The target is a ribonuclease from Spirosomataceae. The binder, a nanobody, is modeled against a site made up of a largely acidic helix face, the loop leading into it, and a strand and loop near the C-terminus.

Target sequence: MKYFLKPLLWSLVFLFLGASSCRMANNKVEAPIEAYETLDYIIKYNKAPDGYVGGRKFGNFEELLPKKTEQGKKIFYKEWDIYPKKKGINRGPHRLVTGNNRTAFYTPDHYQSFIEIFPKENK

Starting nanobody: DVQLVESGGGLVQPGGSLRLSCAASESIAGISVMAWYRQGPGEQRELVAVITNGGKASYADSVKGRFTISRDNAKNMVYLLMSNLRPEDTAVYYCNRLSAEPWGQGTQVTVSS

Co-folded model of the target and the binder:
């Protein structure tokens, strides 16, 4: 499914199939408490917790996250682990991604899908 | 300022139940994540539970299966139903938006052994 080579033709047909996107599976995944705990820390201290990997640029090259704010400004993302680094233990696929527009997303699958966990504030 | 008034705490025996309430001074309908935190004696404040506007909840491992968070946007209320309480649940409980200040006064929960 490389994705958008062939499906571009199908995409014109598939406007009615927007509800069938793989993004609907994200409605069944709940972000774990550790994602919220890590986000709390990042908001307060603007850095990863001690012993965590994070604060690196996330490129959003697959464009699964918004590219621009509603005012048209480009959004820059950072990625963060939500568990402390442990010697000899695989880091796993769970990540937090934060935008400079005060948004945050959780991914359970190493950036293949996202759940928004800190949307922009409503007025 | 958003004011949050926590209530419903008290003294309870181990195994007992309490329902905490949080009344917000402003509408919470636009707030995507509401949370309960607690702070035990001499401890740092910790996140206990969160609930999204869509009703999805997440819990600290220490309270999973015993605590239930809920929210009623129409009444501007957030609740924490606590069951099977244990002495280690003794703390001041706070309601807030995720990662926000200021904090309310909290409500004391004391589980006597």
């Amino acid at each position: 499914m490389k994705y958008f080579l062939k499906p571009l033709l199908w995409s014109l047909v598939f406007l009615f199939l927007g509800a069938s996107s793989c993004r609907m599976a994200n409605n069944k995944v709940e972000a774990p408490i550790e994602a919220y705990e890590t986000l709390d820390y990042i908001i307060k201290y603007n850095k990863a917790p001690d012993g965590y990997v994070g604060g690196r640029k996330f490129g959003n090259f697959e464009e699964l996250l918004p590219k621009k704010t509603e005012q048209g400004k480009k959004i820059f993302y950072k990625e963060w682990d939500i568990y402390p680094k442990k010697k000899g233990i695989n880091r796993g696929p769970h990540r937090l991604v934060t935008g400079n527009n005060r948004t945050a997303f959780y991914t359970p699958d190493h950036y293949q899908s996202f759940i928004e966990i800190f949307p922009k504030e409503n007025k | 300022d958003v004011q949050l008034v926590e209530s419903g705490g008290g003294l309870v025996q181990p195994g007992g139940s309490l329902r905490l309430s949080c009344a917000a001074s402003e509408s919470i309908a636009g707030i995507s994540v509401m949370a309960w935190y607690r702070q035990g004696p001499g401890e740092q404040r910790e996140l206990v539970a969160v609930i999204t506007n869509g009703g999805k909840a997440s819990y600290a491992d220490s309270v999973k299966g015993r605590f239930t968070i809920s929210r009623d946007n129409a009444k501007n209320m957030v609740y924490l139903l606590m069951s099977n309480l244990r002495p280690e649940d003794t703390a001041v409980y706070y309601c807030n938006r995720l990662s926000a200040e200021p904090w309310g006064q909290g409500t004391q929960v004391t589980v006597s052994s």

All structures here are computed models of the complex, and every binding outcome is a prediction drawn from them, not a measurement. Residues are numbered sequentially along each chain rather than by an antibody scheme.

Initially, binder L47, V50 and S58 gather around target I33 and Y36, while binder Y37 and S99 hydrogen-bond to target D40. Each trial mutates the best design so far, the incumbent, and is compared with it.

## Trial 1: positions 57 and 97

The mutations are A to P at position 57 in CDR2 and R to N at position 97 in CDR3. A57 grazes target E30, and R97 forms a salt bridge with target E121. The variant scores far below the starting design, which stays. No reliable complex emerges, possibly because the charge pair is lost, proline distorts CDR2, or both.

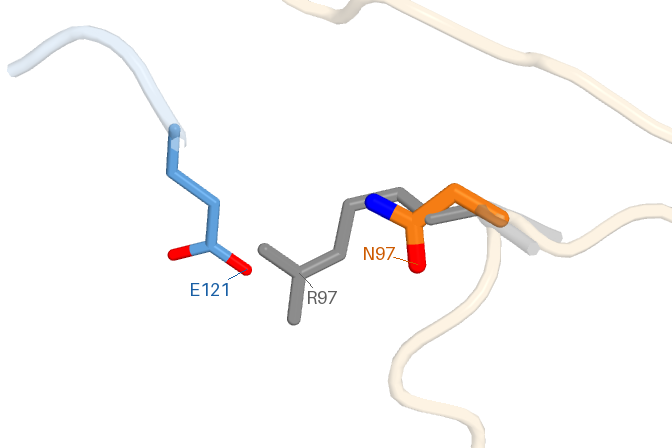
R to N at position 97 on the earlier pose, with the old side chain gray, the new one orange and target E121 blue. Dashes in these pictures mark polar contacts in a single prediction; the description keeps to bonds found in a majority of the models.

## Trial 2: position 98

L to R at position 98 replaces a CDR3 leucine resting against target D40 and F118. It underperforms severely in silico. The binder cannot be placed with confidence, which suggests that a long, charged side chain suits this partly nonpolar spot poorly, despite the nearby aspartate.

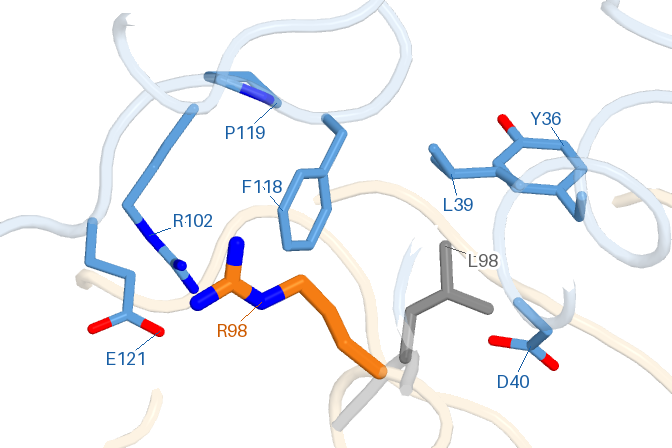
L to R at position 98 on the earlier pose, near target Y36, L39, D40 and F118.

## Trial 3: positions 56 and 99

K to S at position 56 in CDR2 accompanies S to A at position 99 in CDR3. K56 lies against target E30; S99 contacts target D40 and I43, hydrogen-bonding to D40 through both backbone and side chain. The pair scores above the incumbent and is carried forward. S56 makes no lasting contact, while A99 keeps the packing and the backbone bond. The hydroxyl at 99 thus seems dispensable, although neither mutation can be credited alone.

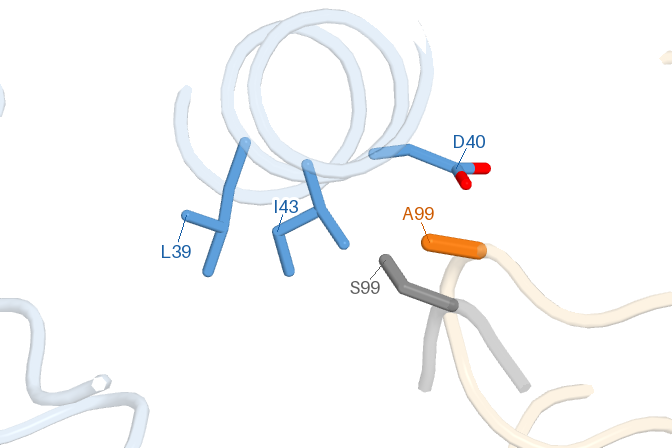
S to A at position 99, with target L39, D40 and I43.

## Trial 4: position 98

In the new incumbent, L98 sits against target Y36 and L39. With L to Y at position 98, the design underperforms in silico. Tyrosine hydrogen-bonds to the backbone of target Y36 and D40 and contacts both, along with L39 and F118, but binder A99 loses its hold on D40 and I43. The larger ring probably gains its contacts at its neighbor's expense.

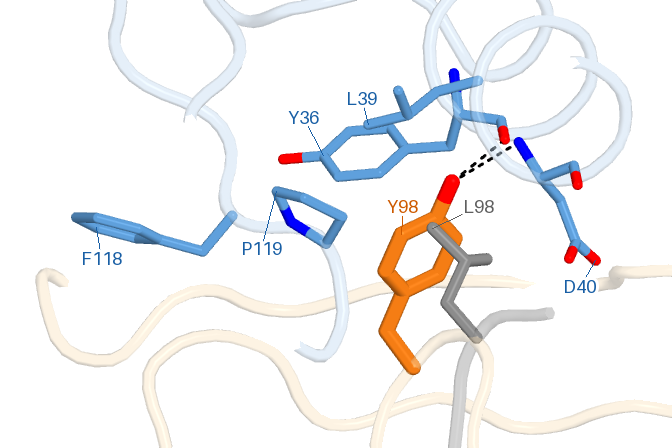
L to Y at position 98, with target Y36, L39, D40 and F118.

## Trial 5: position 99

A to K at position 99 alters the residue that touches target I43 and bonds through its backbone to D40. The result scores below the incumbent. Lysine still reaches I43, but it loses D40 and brings its positive charge near target R102, either of which could explain the decline.

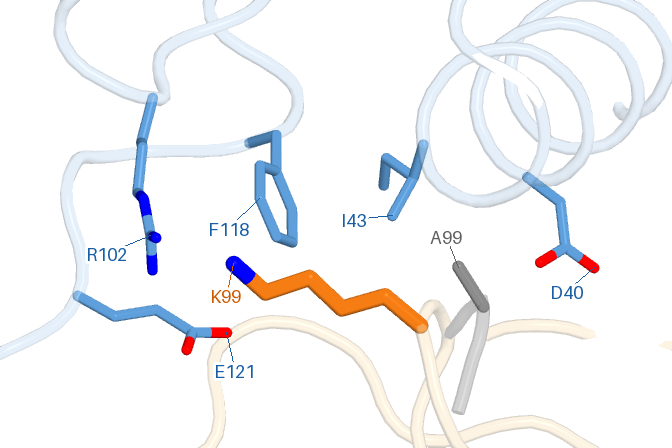
A to K at position 99, with target D40, I43 and R102.

## Trial 6: positions 50 and 59

CDR2 receives V to P at position 50 and Y to R at position 59. V50 presses against target I33 and Y36, whereas Y59 only brushes I33. In silico, the combination underperforms by a wide margin and yields no dependable binding mode. Proline may disturb the strand supporting this hydrophobic contact, though arginine could also contribute.

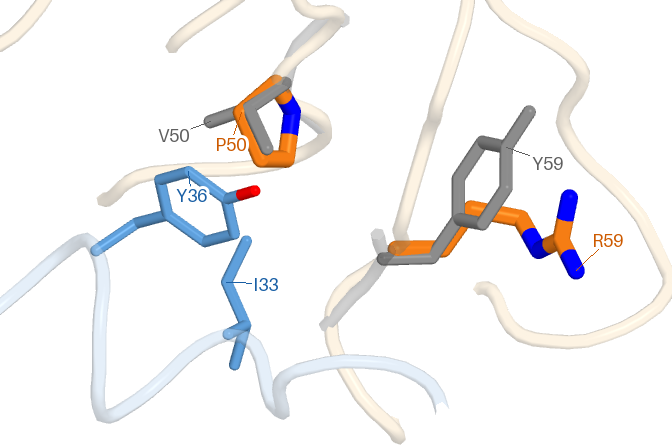
V to P at position 50 and Y to R at position 59 on the earlier pose, beside target I33 and Y36.

## Trial 7: position 31

I to H at position 31 changes a CDR1 residue in marginal contact with target E121. The variant scores far below the incumbent, and its placement is uncertain. So slight a contact does not explain the loss; isoleucine may instead help shape the loop.

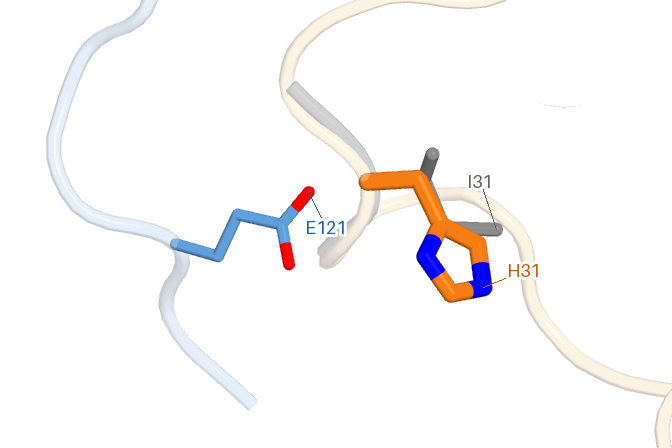
I to H at position 31 on the earlier pose, near target E121.

## Trial 8: positions 32 and 99

S to K at position 32 in CDR1 joins A to M at position 99. S32 contacts target P119 and E121, with a backbone hydrogen bond to the latter; A99 engages D40 and I43. Together they underperform heavily in silico. K32 retains only P119, and M99 touches target D40 and K44 without the backbone bond. Binder S58 also loses target Y36, and binder L98 loses L39, suggesting that added bulk loosens the wider fit.

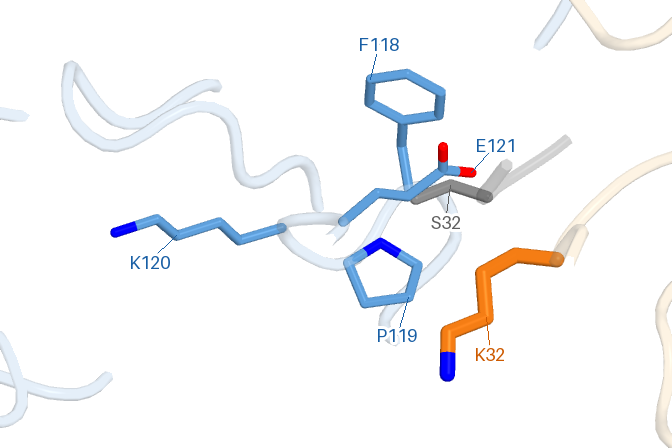
S to K at position 32, with target F118, P119, K120 and E121.

## Trial 9: position 30

G to T at position 30 adds a side chain where CDR1 skims target E121 and N122. The variant scores about level with the incumbent, which is retained. Threonine only grazes E121, consistent with a peripheral position that tolerates the addition.

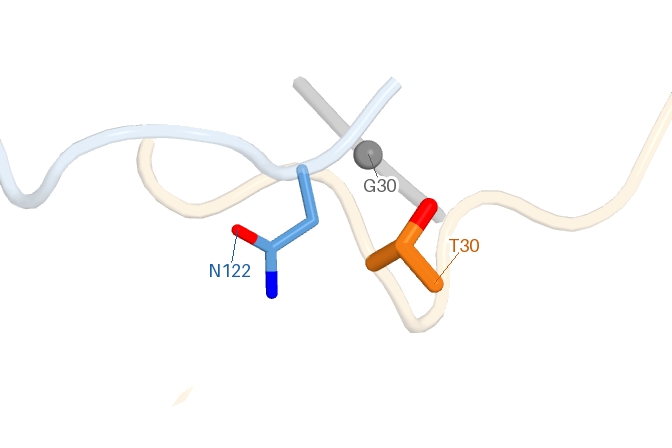
G to T at position 30, near target N122.

## Trial 10: positions 33 and 98

V to P at position 33 in CDR1 is paired with L to M at position 98. Both original residues contact target Y36, and L98 also meets L39. This design scores far below the incumbent. The binder shifts, neither new residue holds a steady contact, binder S32 loses target P119 and its backbone bond to E121, and binder V50 leaves I33. Either mutation may have unseated the cluster around Y36.

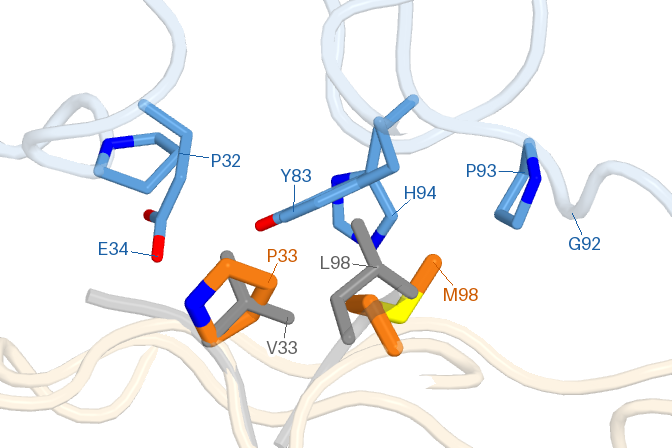
V to P at position 33 and L to M at position 98, with the old binder overlaid on the new pose near target P32, E34, Y83 and H94.

## Trial 11: position 52

T to E at position 52 affects a CDR2 residue at the fringe of target Y36. It greatly underperforms the incumbent in silico, with no well-defined complex. A longer, negative side chain may be hard to accommodate here, but the contacts do not establish a cause.

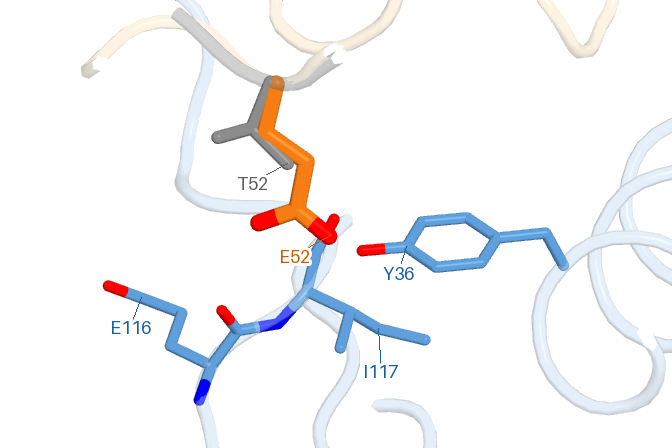
T to E at position 52 on the earlier pose, near target Y36, E116 and I117.

## Trial 12: positions 32 and 98

S to A at position 32 comes with L to S at position 98. S32 engages target P119 and E121, and L98 covers Y36 and L39. The double mutant scores far below the incumbent and finds no convincing orientation. Loss of leucine's nonpolar surface is a plausible cause, inseparable here from loss of the hydroxyl at 32.

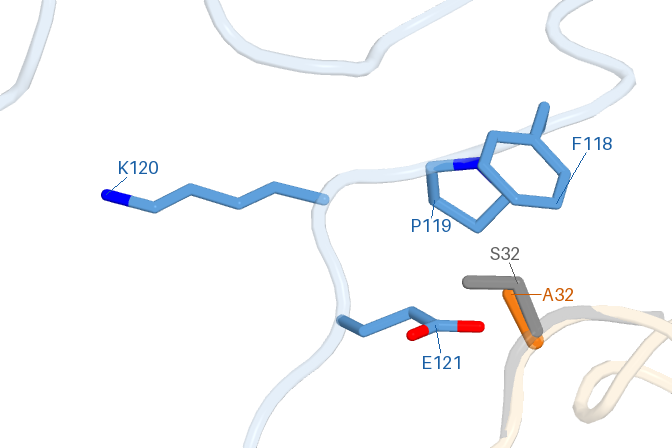
S to A at position 32 on the earlier pose, near target F118, P119 and E121.

## Trial 13: position 33

V to F at position 33 enlarges a side chain lying against target Y36. In silico, it underperforms sharply. No trustworthy pose results, perhaps because the ring exceeds the space that valine fills.

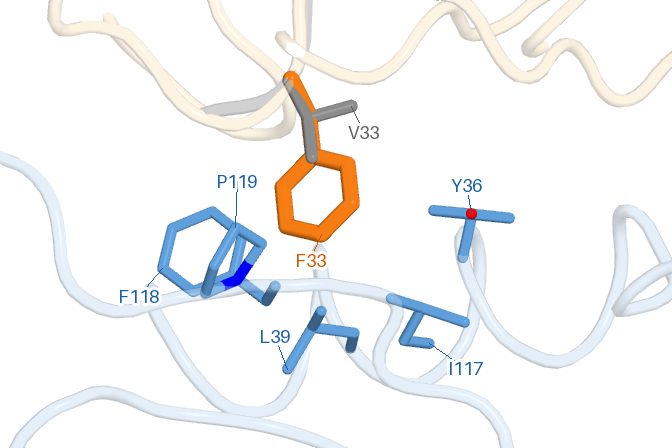
V to F at position 33 on the earlier pose, among target Y36, L39, I117 and F118.

## Trial 14: position 57

A to T at position 57 modifies the CDR2 alanine that lightly touches target E30. The variant outperforms the incumbent in silico and replaces it. Threonine hydrogen-bonds to E30, and neighboring binder S58 gains a bond to the backbone of target I33. The hydroxyl offers a donor that alanine's side chain lacks, and the branched residue may also steady the strand.

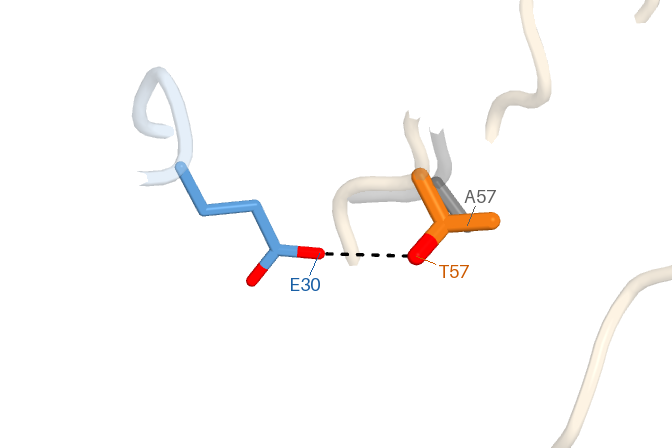
A to T at position 57, with target E30.

## Trial 15: positions 98 and 99

CDR3 takes L to P at position 98 and A to K at position 99. L98 now contacts target L39, D40 and F118, while A99 meets I43 and bonds to D40. The pair scores far below the incumbent, leaving no reliable interface. Lysine was already unfavorable alone, and proline may further bend the backbone away from D40.

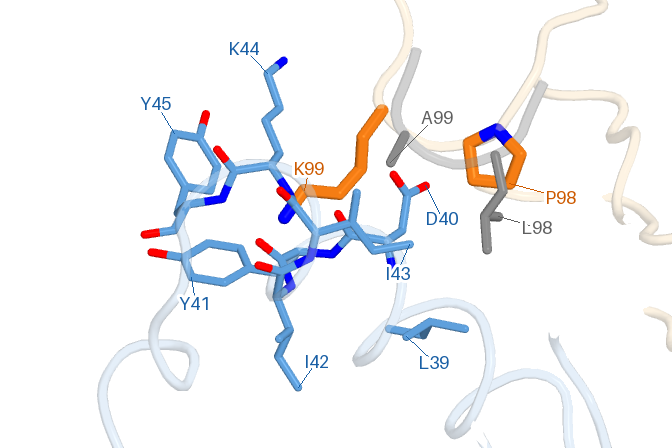
L to P at position 98 and A to K at position 99 on the earlier pose, along target L39, D40, I43 and K44.

## Trial 16: positions 52 and 98

T to K at position 52 is combined with L to I at position 98. T52 brushes target Y36 and I117; L98 rests on L39, D40 and F118. The variant underperforms markedly in silico, by a large margin, and cannot be positioned reliably. Lysine's length or isoleucine's branching near the backbone could be responsible. Neither charge has helped at 52, hinting at limited room.

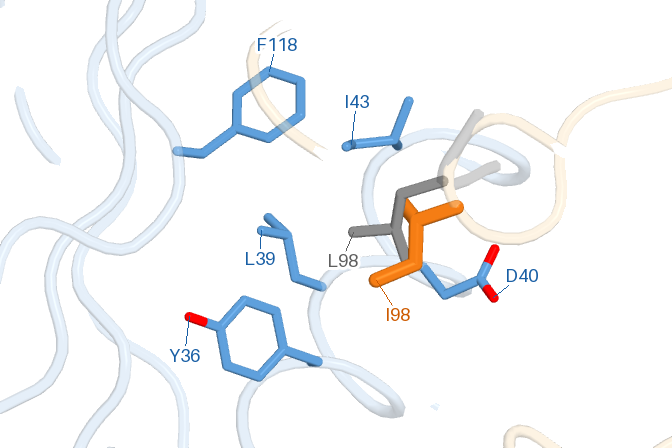
L to I at position 98 on the earlier pose, near target L39, D40 and F118.

## The resulting design and the target's preferences

Best design overall: DVQLVESGGGLVQPGGSLRLSCAASESIAGISVMAWYRQGPGEQRELVAVITNGGSTSYADSVKGRFTISRDNAKNMVYLLMSNLRPEDTAVYYCNRLAAEPWGQGTQVTVSS

It carries K to S at position 56, A to T at position 57 and S to A at position 99. It scores far above the start, and its interface is predicted with confidence.

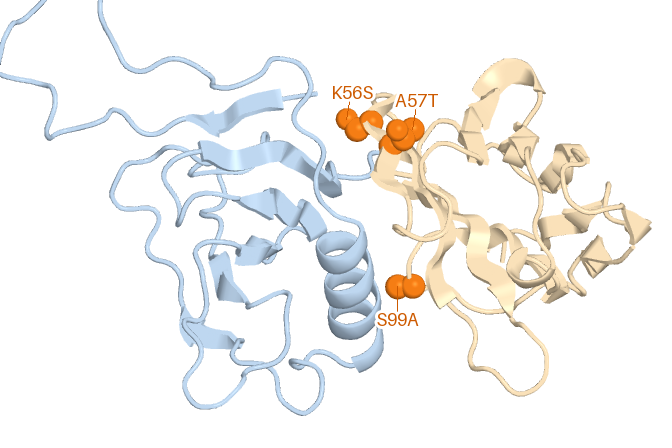
The final complex, with the target pale blue, the binder pale orange and side chains that differ from the start as orange spheres.

The predictions favor a closely fitted aliphatic center. Binder V33, L47, V50 and L98 cover target I33, Y36, L39 and F118. Every variant replacing L98 scores lower, although only arginine and tyrosine are tested alone, and position 33 prefers valine to phenylalanine.

Around this center, the models favor small residues that allow hydrogen bonding. Binder S32 bonds to target P119 and E121, T57 to target E30, and S58 to the backbone of target A31 and I33. Alanine suffices at 99, where the backbone joins binder Y37 in bonding to target D40. Binder E101 adds a salt bridge to target K44, though it, like Y37, L47 and S58, is never varied.

The predictions argue against long side chains at 99, positive charge near target R102 and histidine in place of binder I31. Charged residues at 52 also fare poorly. Lysine at 32, loss of R97 and interface prolines look unfavorable too, but appear only in paired mutations. Above all, the predictions favor new contacts that leave the existing packing and backbone hydrogen bonds in place.